# Nanobody variants against a bacterial deaminase

The target was a bacterial CMP/dCMP-type deaminase domain-containing protein.

Target sequence: MVTLDQDDIRYLRRAIELSRAAKAKGNGAYGAVLVGADGAVLAEAENDQASGHDVTGHAEMNLLRIAGGRFDDRTLAGATVYASAEPCAMCAGAVFWSGVRRLVYALSSERNYGALPRTENELHLGCREVLARGRRGVVVDGPALEDEAEQVFRD

Starting nanobody, numbered sequentially along the chain: QLQLVESGGGLVQAGGSMRLSCAASGTIAYYMMGWHRQAPGKQRELVARIVSSYIHYDDSVKGRFTISRDNTKNTVYLQMNSLKVEDTAVYYCAAWYLGGHARLNKPDYWGQGTQVTVSS

Predicted complex (target, then binder):
């Protein structure tokens, strides 16, 4: 079991701030940050499904699309994705294909969807289940800071 | 389940005004809220949406319609001014969960609709 350090918490809080920014722009409240092996913030992204008219415009998808165009494989292999919420199955696949070896998330899917009535707009396949099917390992850490992440929906 | 109930529709003369209300059965704080409309023989189309301070209007209603929300009353409003015959439609309240990924034309919840008829 890997414990989150102070830097992990700081980057998760940044992802949560981006989720608030996404909400303020009329999108779903999701944010993501990519951090290199040396602690440099390589990229940041938000959900833009509504504003960008992109059904796949999840924060993680946007993040990794940008990163794939900017950084080489060695840089990505040393990087960590920080997400304000547990990635869906689509985004987990993107994490795998990016070559990133570590994923950290704040708000769990169980908590995110468990507090509200069920709808047809839910896809229930965990990111750990998706990534376990890959031949390259991805370390997944989380949930963490769930109260902070969830509060974005309220304020 | 979140229930949405529209009110305020009816018959109005062209150039007139009308205010629609949408009362929700629970808190709307977790939701983007909005209005769609469906004219006879046409597809349902987005009219306006609001989340926090962000507001978007369809080009056809900009400057004439105003969306607002009152989270303490769990109510969303659509003030419609300078109404045109082309605004005749059934108007639907809609909600999208902020932690979800619902498409704009497939919200998590719909109201039952209220008829607005603009006569010339």
């Amino acid at each position: 079991m890997v414990t989150l350090d102070q830097d992990d918490i700081r980057y998760l809080r940044r992802a949560i701030e981006l989720s608030r920014a996404a909400k303020a722009k009329g999108n779903g409240a999701y944010g993501a940050v990519l951090v290199g092996a040396d602690g440099a913030v390589l990229a940041e992204a938000e959900n833009d499904q509504a504003s960008g008219h992109d059904v796949t415009g999840h924060a993680e998808m946007n993040l990794l699309r940008i990163a794939g165009g900017r950084f080489d494989d060695r840089t990505l292999a040393g990087a960590t994705v920080y997400a304000s919420a547990e990635p869906c199955a689509m985004c987990a696949g993107a994490v795998f294909w990016s070559g990133v070896r570590r994923l950290v998330y704040a708000l769990s899917s169980e908590r995110n969807y468990g507090a509200l009535p069920r709808t047809e707009n839910e896809l229930h396949l965990g990111c750990r289940e998706v990534l376990a099917r890959g031949r390259r390992g991805v370390v997944v850490d989380g949930p963490a800071l769930e109260d902070e992440a969830e509060q974005v929906f309220r304020d | 389940q979140l229930q949405l109930v529209e009110s305020g529709g009816g018959l109005v003369q062209a150039g007139g005004s009308m205010r629609l209300s949408c009362a929700a059965s629970g808190t709307i704080a977790y939701y983007m809220m909005g209005w769609h409309r469906q004219a006879p023989g046409k597809q349902r189309e987005l009219v306006a949406r609001i989340v926090s301070s962000y507001i978007h209007y369809d080009d056809s209603v900009k400057g004439r319609f105003t969306i607002s929300r009152d989270n303490t009353k769990n109510t969303v409003y659509l003030q419609m001014n300078s109404l045109k015959v082309e605004d005749t439609a059934v108007y639907y309240c809609a909600a999208w969960y902020l932690g979800g990924h619902a498409r704009l034309n497939k919200p998590d919840y719909w109201g039952q609709g209220t008829q607005v008829t603009v006569s010339s």

All structures and effects below came from computed predictions of the interface, not from measurement.

## The CDR1 and CDR2 aromatics and the middle of CDR3

The first design combined Tyr30Asn in CDR1 with Leu104Ile in CDR3. Binder Tyr30 had rested against target Phe153 and Arg154 and hydrogen-bonded to the arginine, while Leu104 had touched target Ala50. The calculation disfavored the pair, and the starting sequence remained the incumbent. The variant could not be placed reliably on the target. Losing the aromatic ring was a plausible cost, but neither mutation was tested alone.

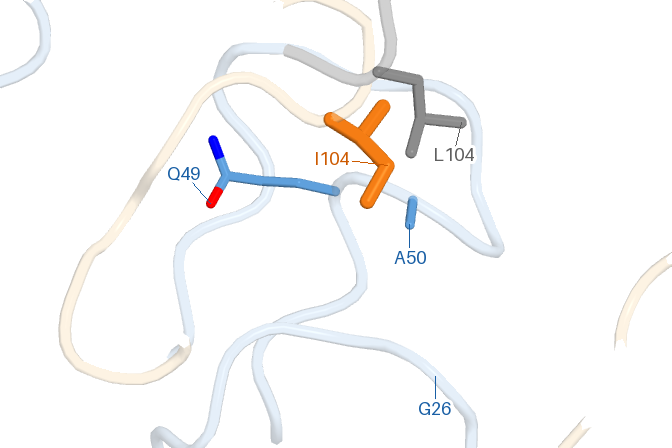
Leu104Ile overlaid on the earlier design's pose, with the old side chain in gray, the new one in orange and target Gly26, Gln49 and Ala50 in blue. The close-ups each come from a single predicted structure, whose polar contacts are dashed; the discussion ignores those that don't recur across predictions.

Tyr54Trp changed a CDR2 residue that had lain against target Lys25 and Gly26, where a helix gives way to a loop. The modelled interaction got weaker. No dependable binding geometry emerged, although the larger indole may have been hard to fit so close to the target backbone.

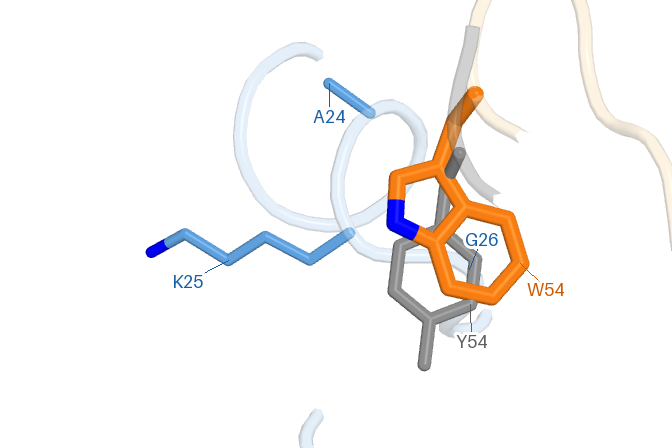
Tyr54Trp beside target Ala24, Lys25 and Gly26.

The next design paired Tyr30Val, at the contact with target Phe153 and Arg154, with Gly99Leu in CDR3. The backbone of Gly99 had hydrogen-bonded to Tyr30 and Asn112 of the target. Together the mutations were expected to hurt, and the arrangement of the complex was uncertain. Valine has less reach than tyrosine, and leucine adds bulk where there was no side chain, so either could have contributed.

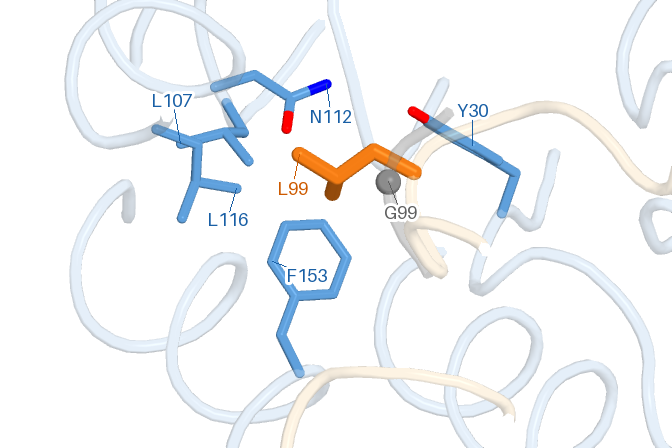
Gly99Leu overlaid on the earlier pose, among target Tyr30, Leu107, Asn112, Leu116 and Phe153.

Leu98Ile altered a CDR3 residue that had leaned on target Lys23 and shared a backbone hydrogen bond with target Ala29. The calculation favored it, and this design became the incumbent. Ile98 kept those contacts and also reached target Phe153, although binder Gly99 lost its bond to target Asn112. Isoleucine branches closer to the backbone than leucine, and that shape probably packed better here.

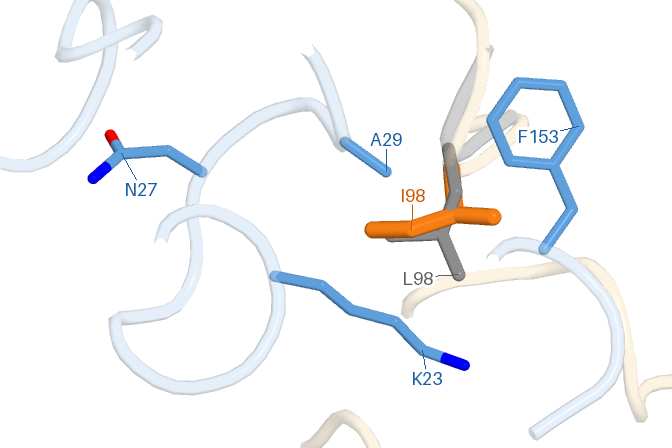
Leu98Ile with target Lys23, Asn27, Ala29 and Phe153.

## Contacts along the target stretch from Asn112 to Asn121

On the Ile98 background, Tyr31Trp was combined with Tyr97Glu. In CDR1, Tyr31 had only grazed target Leu116. In CDR3, Tyr97 had nestled among target Asn112, Tyr113, Leu116 and Phe153, hydrogen-bonding to the side chain and backbone of the asparagine. The modelled interaction got much weaker, with no trustworthy placement. Putting a carboxylate among largely nonpolar neighbors seemed the likelier cause, though the effects were not separated.

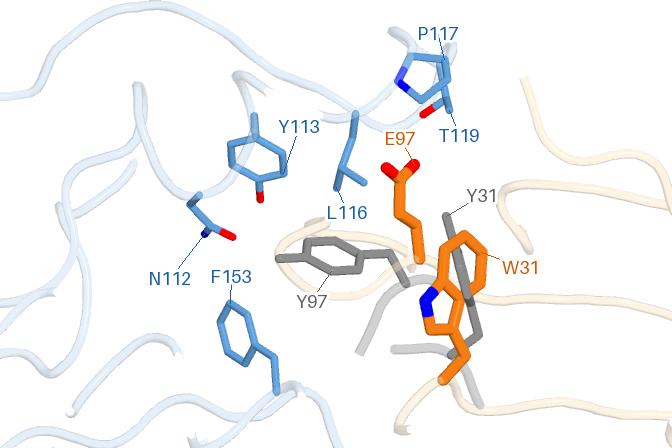
Tyr97Glu and Tyr31Trp overlaid on the earlier pose, with target Asn112, Tyr113, Leu116, Pro117, Thr119 and Phe153.

Asp108Ser replaced a CDR3 residue that had hydrogen-bonded to target Thr119 and Asn121 and sat against the threonine. It was strongly disfavored by the calculation. The new contacts could not be assigned, but serine is shorter and uncharged, and probably could not span these loop residues as the carboxylate had.

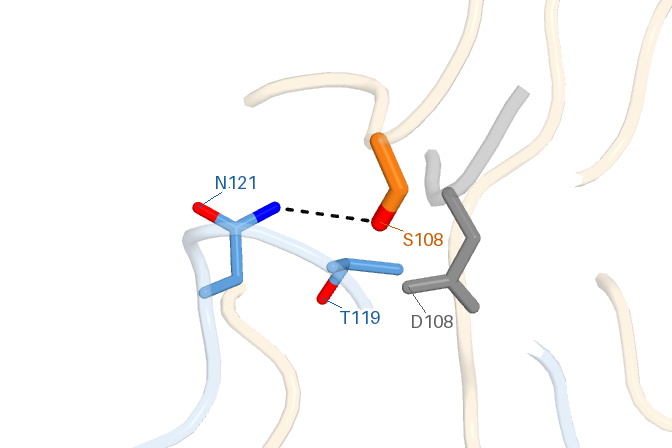
Asp108Ser facing target Thr119 and Asn121.

## CDR2 at the helix end and the central CDR3 residues

Tyr54Trp was next paired with Gly99His. In the incumbent, Tyr54 had covered target Ala24, Lys25 and Gly26, and the Gly99 backbone had bonded to target Tyr30 and Tyr113. This combination was expected to hurt greatly, and it gave no reliable complex. Tryptophan alone had cost less, which suggested that histidine added crowding, although that earlier design had lacked Ile98.

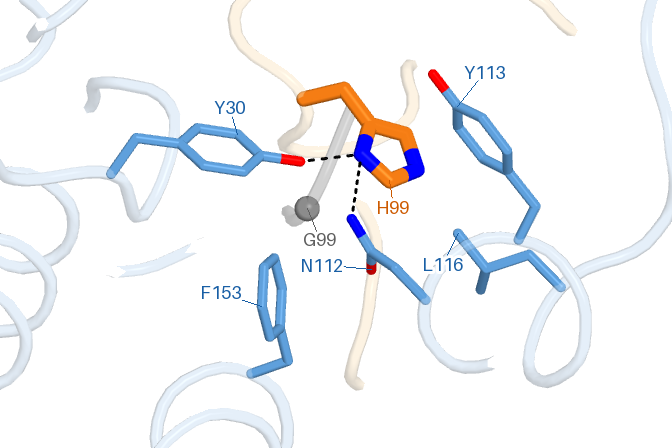
Gly99His among target Tyr30, Asn112, Tyr113, Leu116 and Phe153.

Tyr54Phe removed only the hydroxyl from the ring lying over target Ala24, Lys25 and Gly26. The modelled interaction got stronger, and Phe54 joined Ile98 in the incumbent. The ring touched the same residues, and binder Gly99 regained its backbone bond to target Asn112. The hydroxyl had made no hydrogen bond to the target, so removing it may have spared the cost of partly burying an unpaired polar group.

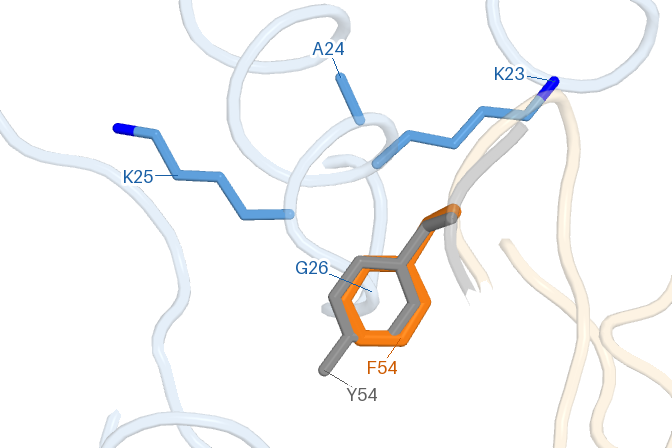
Tyr54Phe beside target Lys23, Ala24, Lys25 and Gly26.

His101Asn and Arg103Met were introduced together in CDR3. His101 had pressed against target Tyr30, Gln49 and His58, hydrogen-bonding to Gln49 and His58, while Arg103 had touched target Val55. The pair was expected to help, and both were carried into the new incumbent.

Asn101 kept the hydrogen bonds without the ring's packing, and Met103 spread across target Gln49, Asp54 and Val55. Elsewhere, target Asp155 gained a backbone hydrogen bond with binder Ala29 and a hydrogen bond with framework Asn71, while binder Ala102 lost contact with target Asn121. A compact amide and a flexible nonpolar chain may each have suited this patch, but neither could be credited separately.

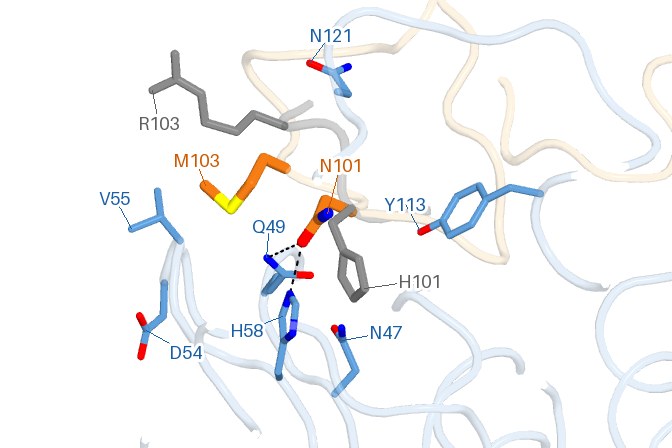
His101Asn and Arg103Met with target Asn47, Gln49, Asp54, Val55, His58, Tyr113 and Asn121.

## Packing near target Leu116, Phe153 and Lys23

Tyr97Lys exchanged the ring that had bonded to target Asn112 and fitted against target Tyr113, Leu116 and Phe153. The calculation disfavored it heavily. Lys97 still touched Leu116, bonded to the backbone of target Pro117 and formed a salt bridge with target Glu122. However, the other tyrosine contacts disappeared, as did the binder's bonds to target Asp155 and the Gly99 bond to Asn112. The new charge pair apparently could not replace a well-seated aromatic ring.

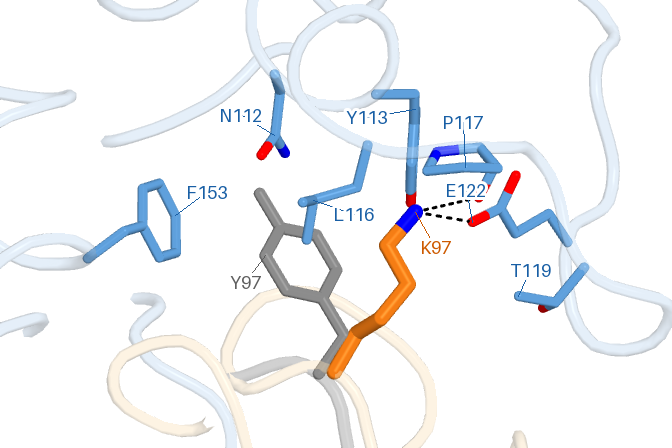
Tyr97Lys among target Asn112, Tyr113, Leu116, Pro117, Thr119, Glu122 and Phe153.

Another design joined the reversion Ile98Leu to Leu104Thr. Ile98 had contacted target Lys23 and Phe153 and bonded to the backbone of target Ala29, while Leu104 had rested on target Ala50. The modelled interaction became far weaker, and the binder's position was unresolved. Threonine, smaller and more polar, may have covered the alanine poorly, but this design alone could not apportion the loss.

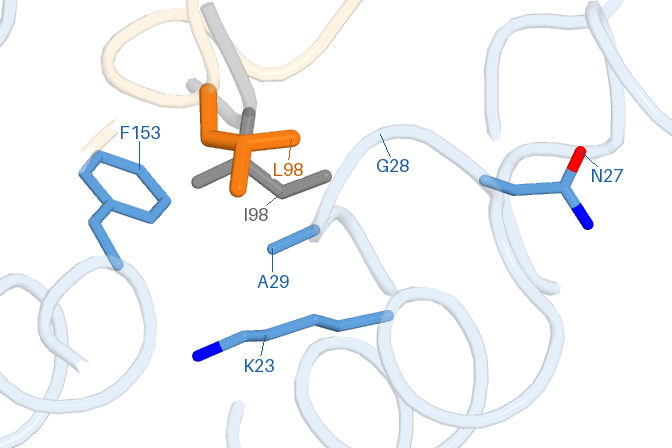
Ile98Leu overlaid on the earlier pose, with target Lys23, Asn27, Gly28, Ala29 and Phe153.

Phe54Asn put a small amide in place of the ring covering target Ala24, Lys25 and Gly26. It was expected to hurt considerably. Asn54 touched Ala24 and Lys25 and bonded to the Ala24 backbone, but no longer reached Gly26. Binder Ala102 picked up target Asn27, while the bonds to target Asp155 and from Gly99 to target Asn112 were lost. A flat surface of the size of a phenyl ring seemed to matter more here than an added hydrogen bond.

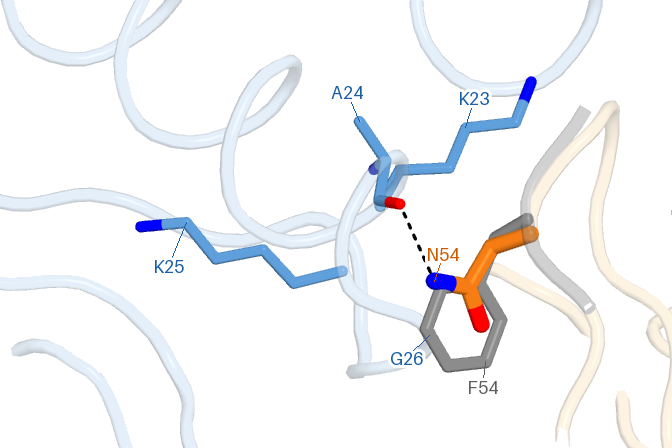
Phe54Asn beside target Lys23, Ala24, Lys25 and Gly26.

## The CDR3 backbone and the target loop around Asn121

Gly99Val came with Leu104His. The glycine backbone had bonded to target Tyr30, Asn112 and Tyr113, and the leucine had met target Ala50. The calculation strongly disfavored this design and gave no convincing binding mode. Valine may have obstructed the close backbone approach, and histidine may have matched the alanine's methyl group poorly.

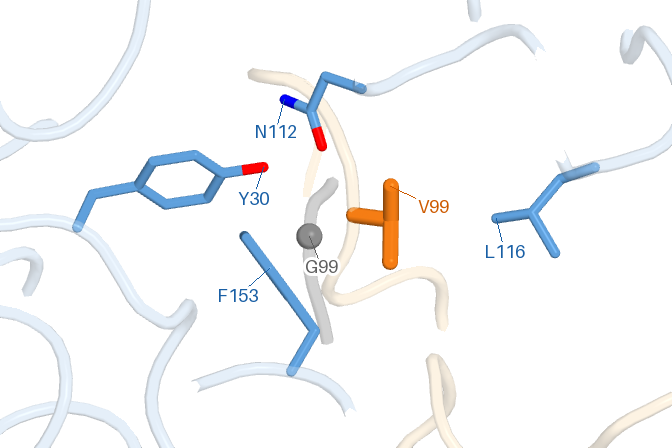
Gly99Val among target Tyr30, Asn112, Leu116 and Phe153.

Asp108Gly removed the side chain that had hydrogen-bonded to target Thr119 and Asn121. The modelled interaction weakened sharply, leaving the geometry in doubt. Glycine may have loosened the loop, but the similar result with serine pointed to the missing carboxylate as the shared cause.

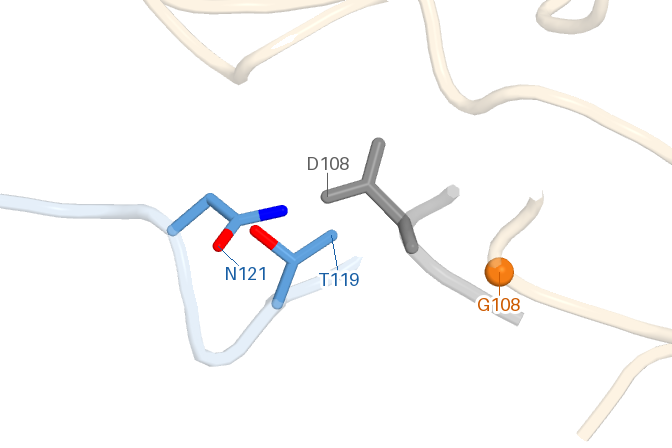
Asp108Gly facing target Thr119 and Asn121.

Pro107Asn changed the neighboring CDR3 residue, whose backbone had bonded to target Asn121. The mutation was expected to hurt substantially, and no contacts could be read with confidence. Asparagine could in principle make the same backbone bond, so proline's contribution was perhaps rigidity, holding this segment and Asp108 in place.

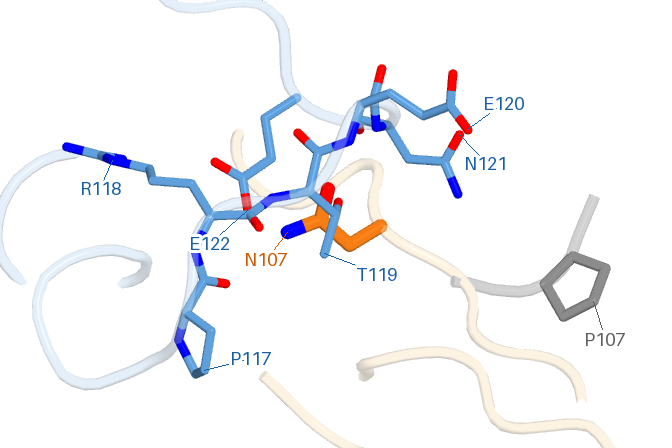
Pro107Asn overlaid on the earlier pose, along the target loop from Pro117 to Glu122.

## Around the target's C terminus and Tyr113

Ile98Leu was then made alone, at the residue touching target Lys23 and Phe153 and bonded to the backbone of target Ala29. The calculation disfavored it. Leu98 retained all these contacts, and only the bond from framework Asn71 to target Asp155 was lost, so the local contacts did not explain the preference for isoleucine. The penalty was smaller than when Leu104Thr had accompanied it, implying that threonine had added a cost of its own.

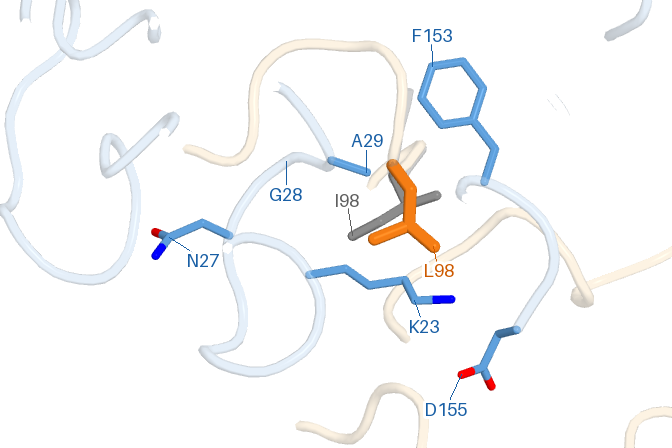
Ile98Leu with target Lys23, Asn27, Gly28, Ala29, Phe153 and Asp155.

Tyr30Trp enlarged the CDR1 ring that had lain against target Phe153 and Arg154 and bonded to the latter. The modelled interaction got weaker. Trp30 still touched Arg154 but lost the hydrogen bond and the Phe153 contact, and binder Ala29 and Asn71 let go of target Asp155. The indole probably could not reproduce tyrosine's fit against the end of the target chain.

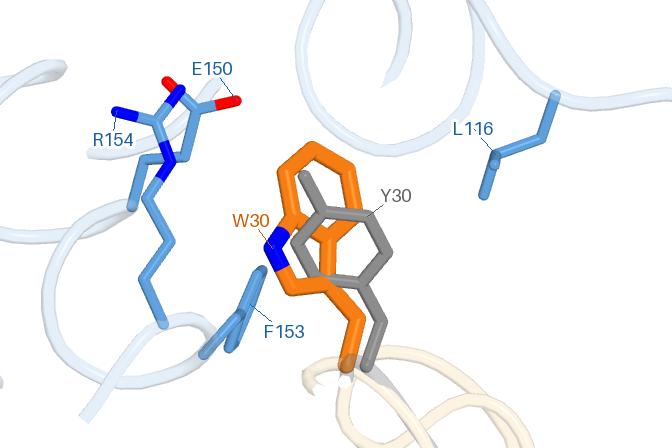
Tyr30Trp near target Leu116, Glu150, Phe153 and Arg154.

Gly100Phe added a ring at a CDR3 position that had only brushed target Gly28, Tyr30, Gln49 and Tyr113. It was heavily disfavored by the calculation. Phe100 met target Tyr113 and Glu122, and binder Asp108 gained packing against target Asn121, but the bonds to target Asp155 vanished. Making room for the ring may have shifted the binder or strained a turn that suited glycine.

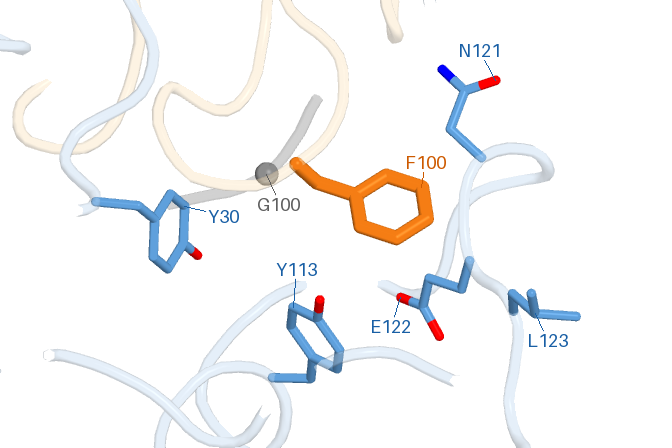
Gly100Phe among target Tyr30, Tyr113, Asn121, Glu122 and Leu123.

## The whole interface

The best design overall carried Tyr54Phe, Leu98Ile, His101Asn and Arg103Met. Its modelled interaction was much stronger than that of the starting nanobody, and its interface was predicted with moderate confidence.

Final sequence: QLQLVESGGGLVQAGGSMRLSCAASGTIAYYMMGWHRQAPGKQRELVARIVSSFIHYDDSVKGRFTISRDNTKNTVYLQMNSLKVEDTAVYYCAAWYIGGNAMLNKPDYWGQGTQVTVSS

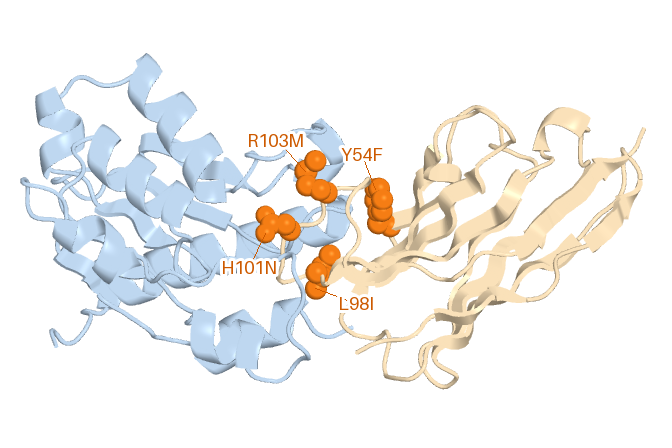
The final complex, with the target in pale blue, the binder in pale orange and the side chains that differ from the start as orange spheres.

The predictions favored an interface carried mainly by CDR3. They preferred tyrosine at binder position 97, offering a ring to target Tyr113, Leu116 and Phe153 and a hydroxyl to target Asn112, with isoleucine at 98 and glycine at 100. Rigid Pro107 and the Asp108 carboxylate suited the target loop at Thr119 and Asn121. A small amide at 101 and methionine at 103 were favored as a pair. Glycine at 99 and leucine at 104 also appeared worth keeping, although both were changed only alongside other mutations.

Outside CDR3, the calculation preferred phenylalanine at 54 over the target's helix end, and tyrosine at 30 against target Phe153 and Arg154. It argued against tryptophan at either site, a small polar residue at 54, charge at 97, bulk in place of the CDR3 glycines, and new contacts gained at the expense of established packing and hydrogen bonds.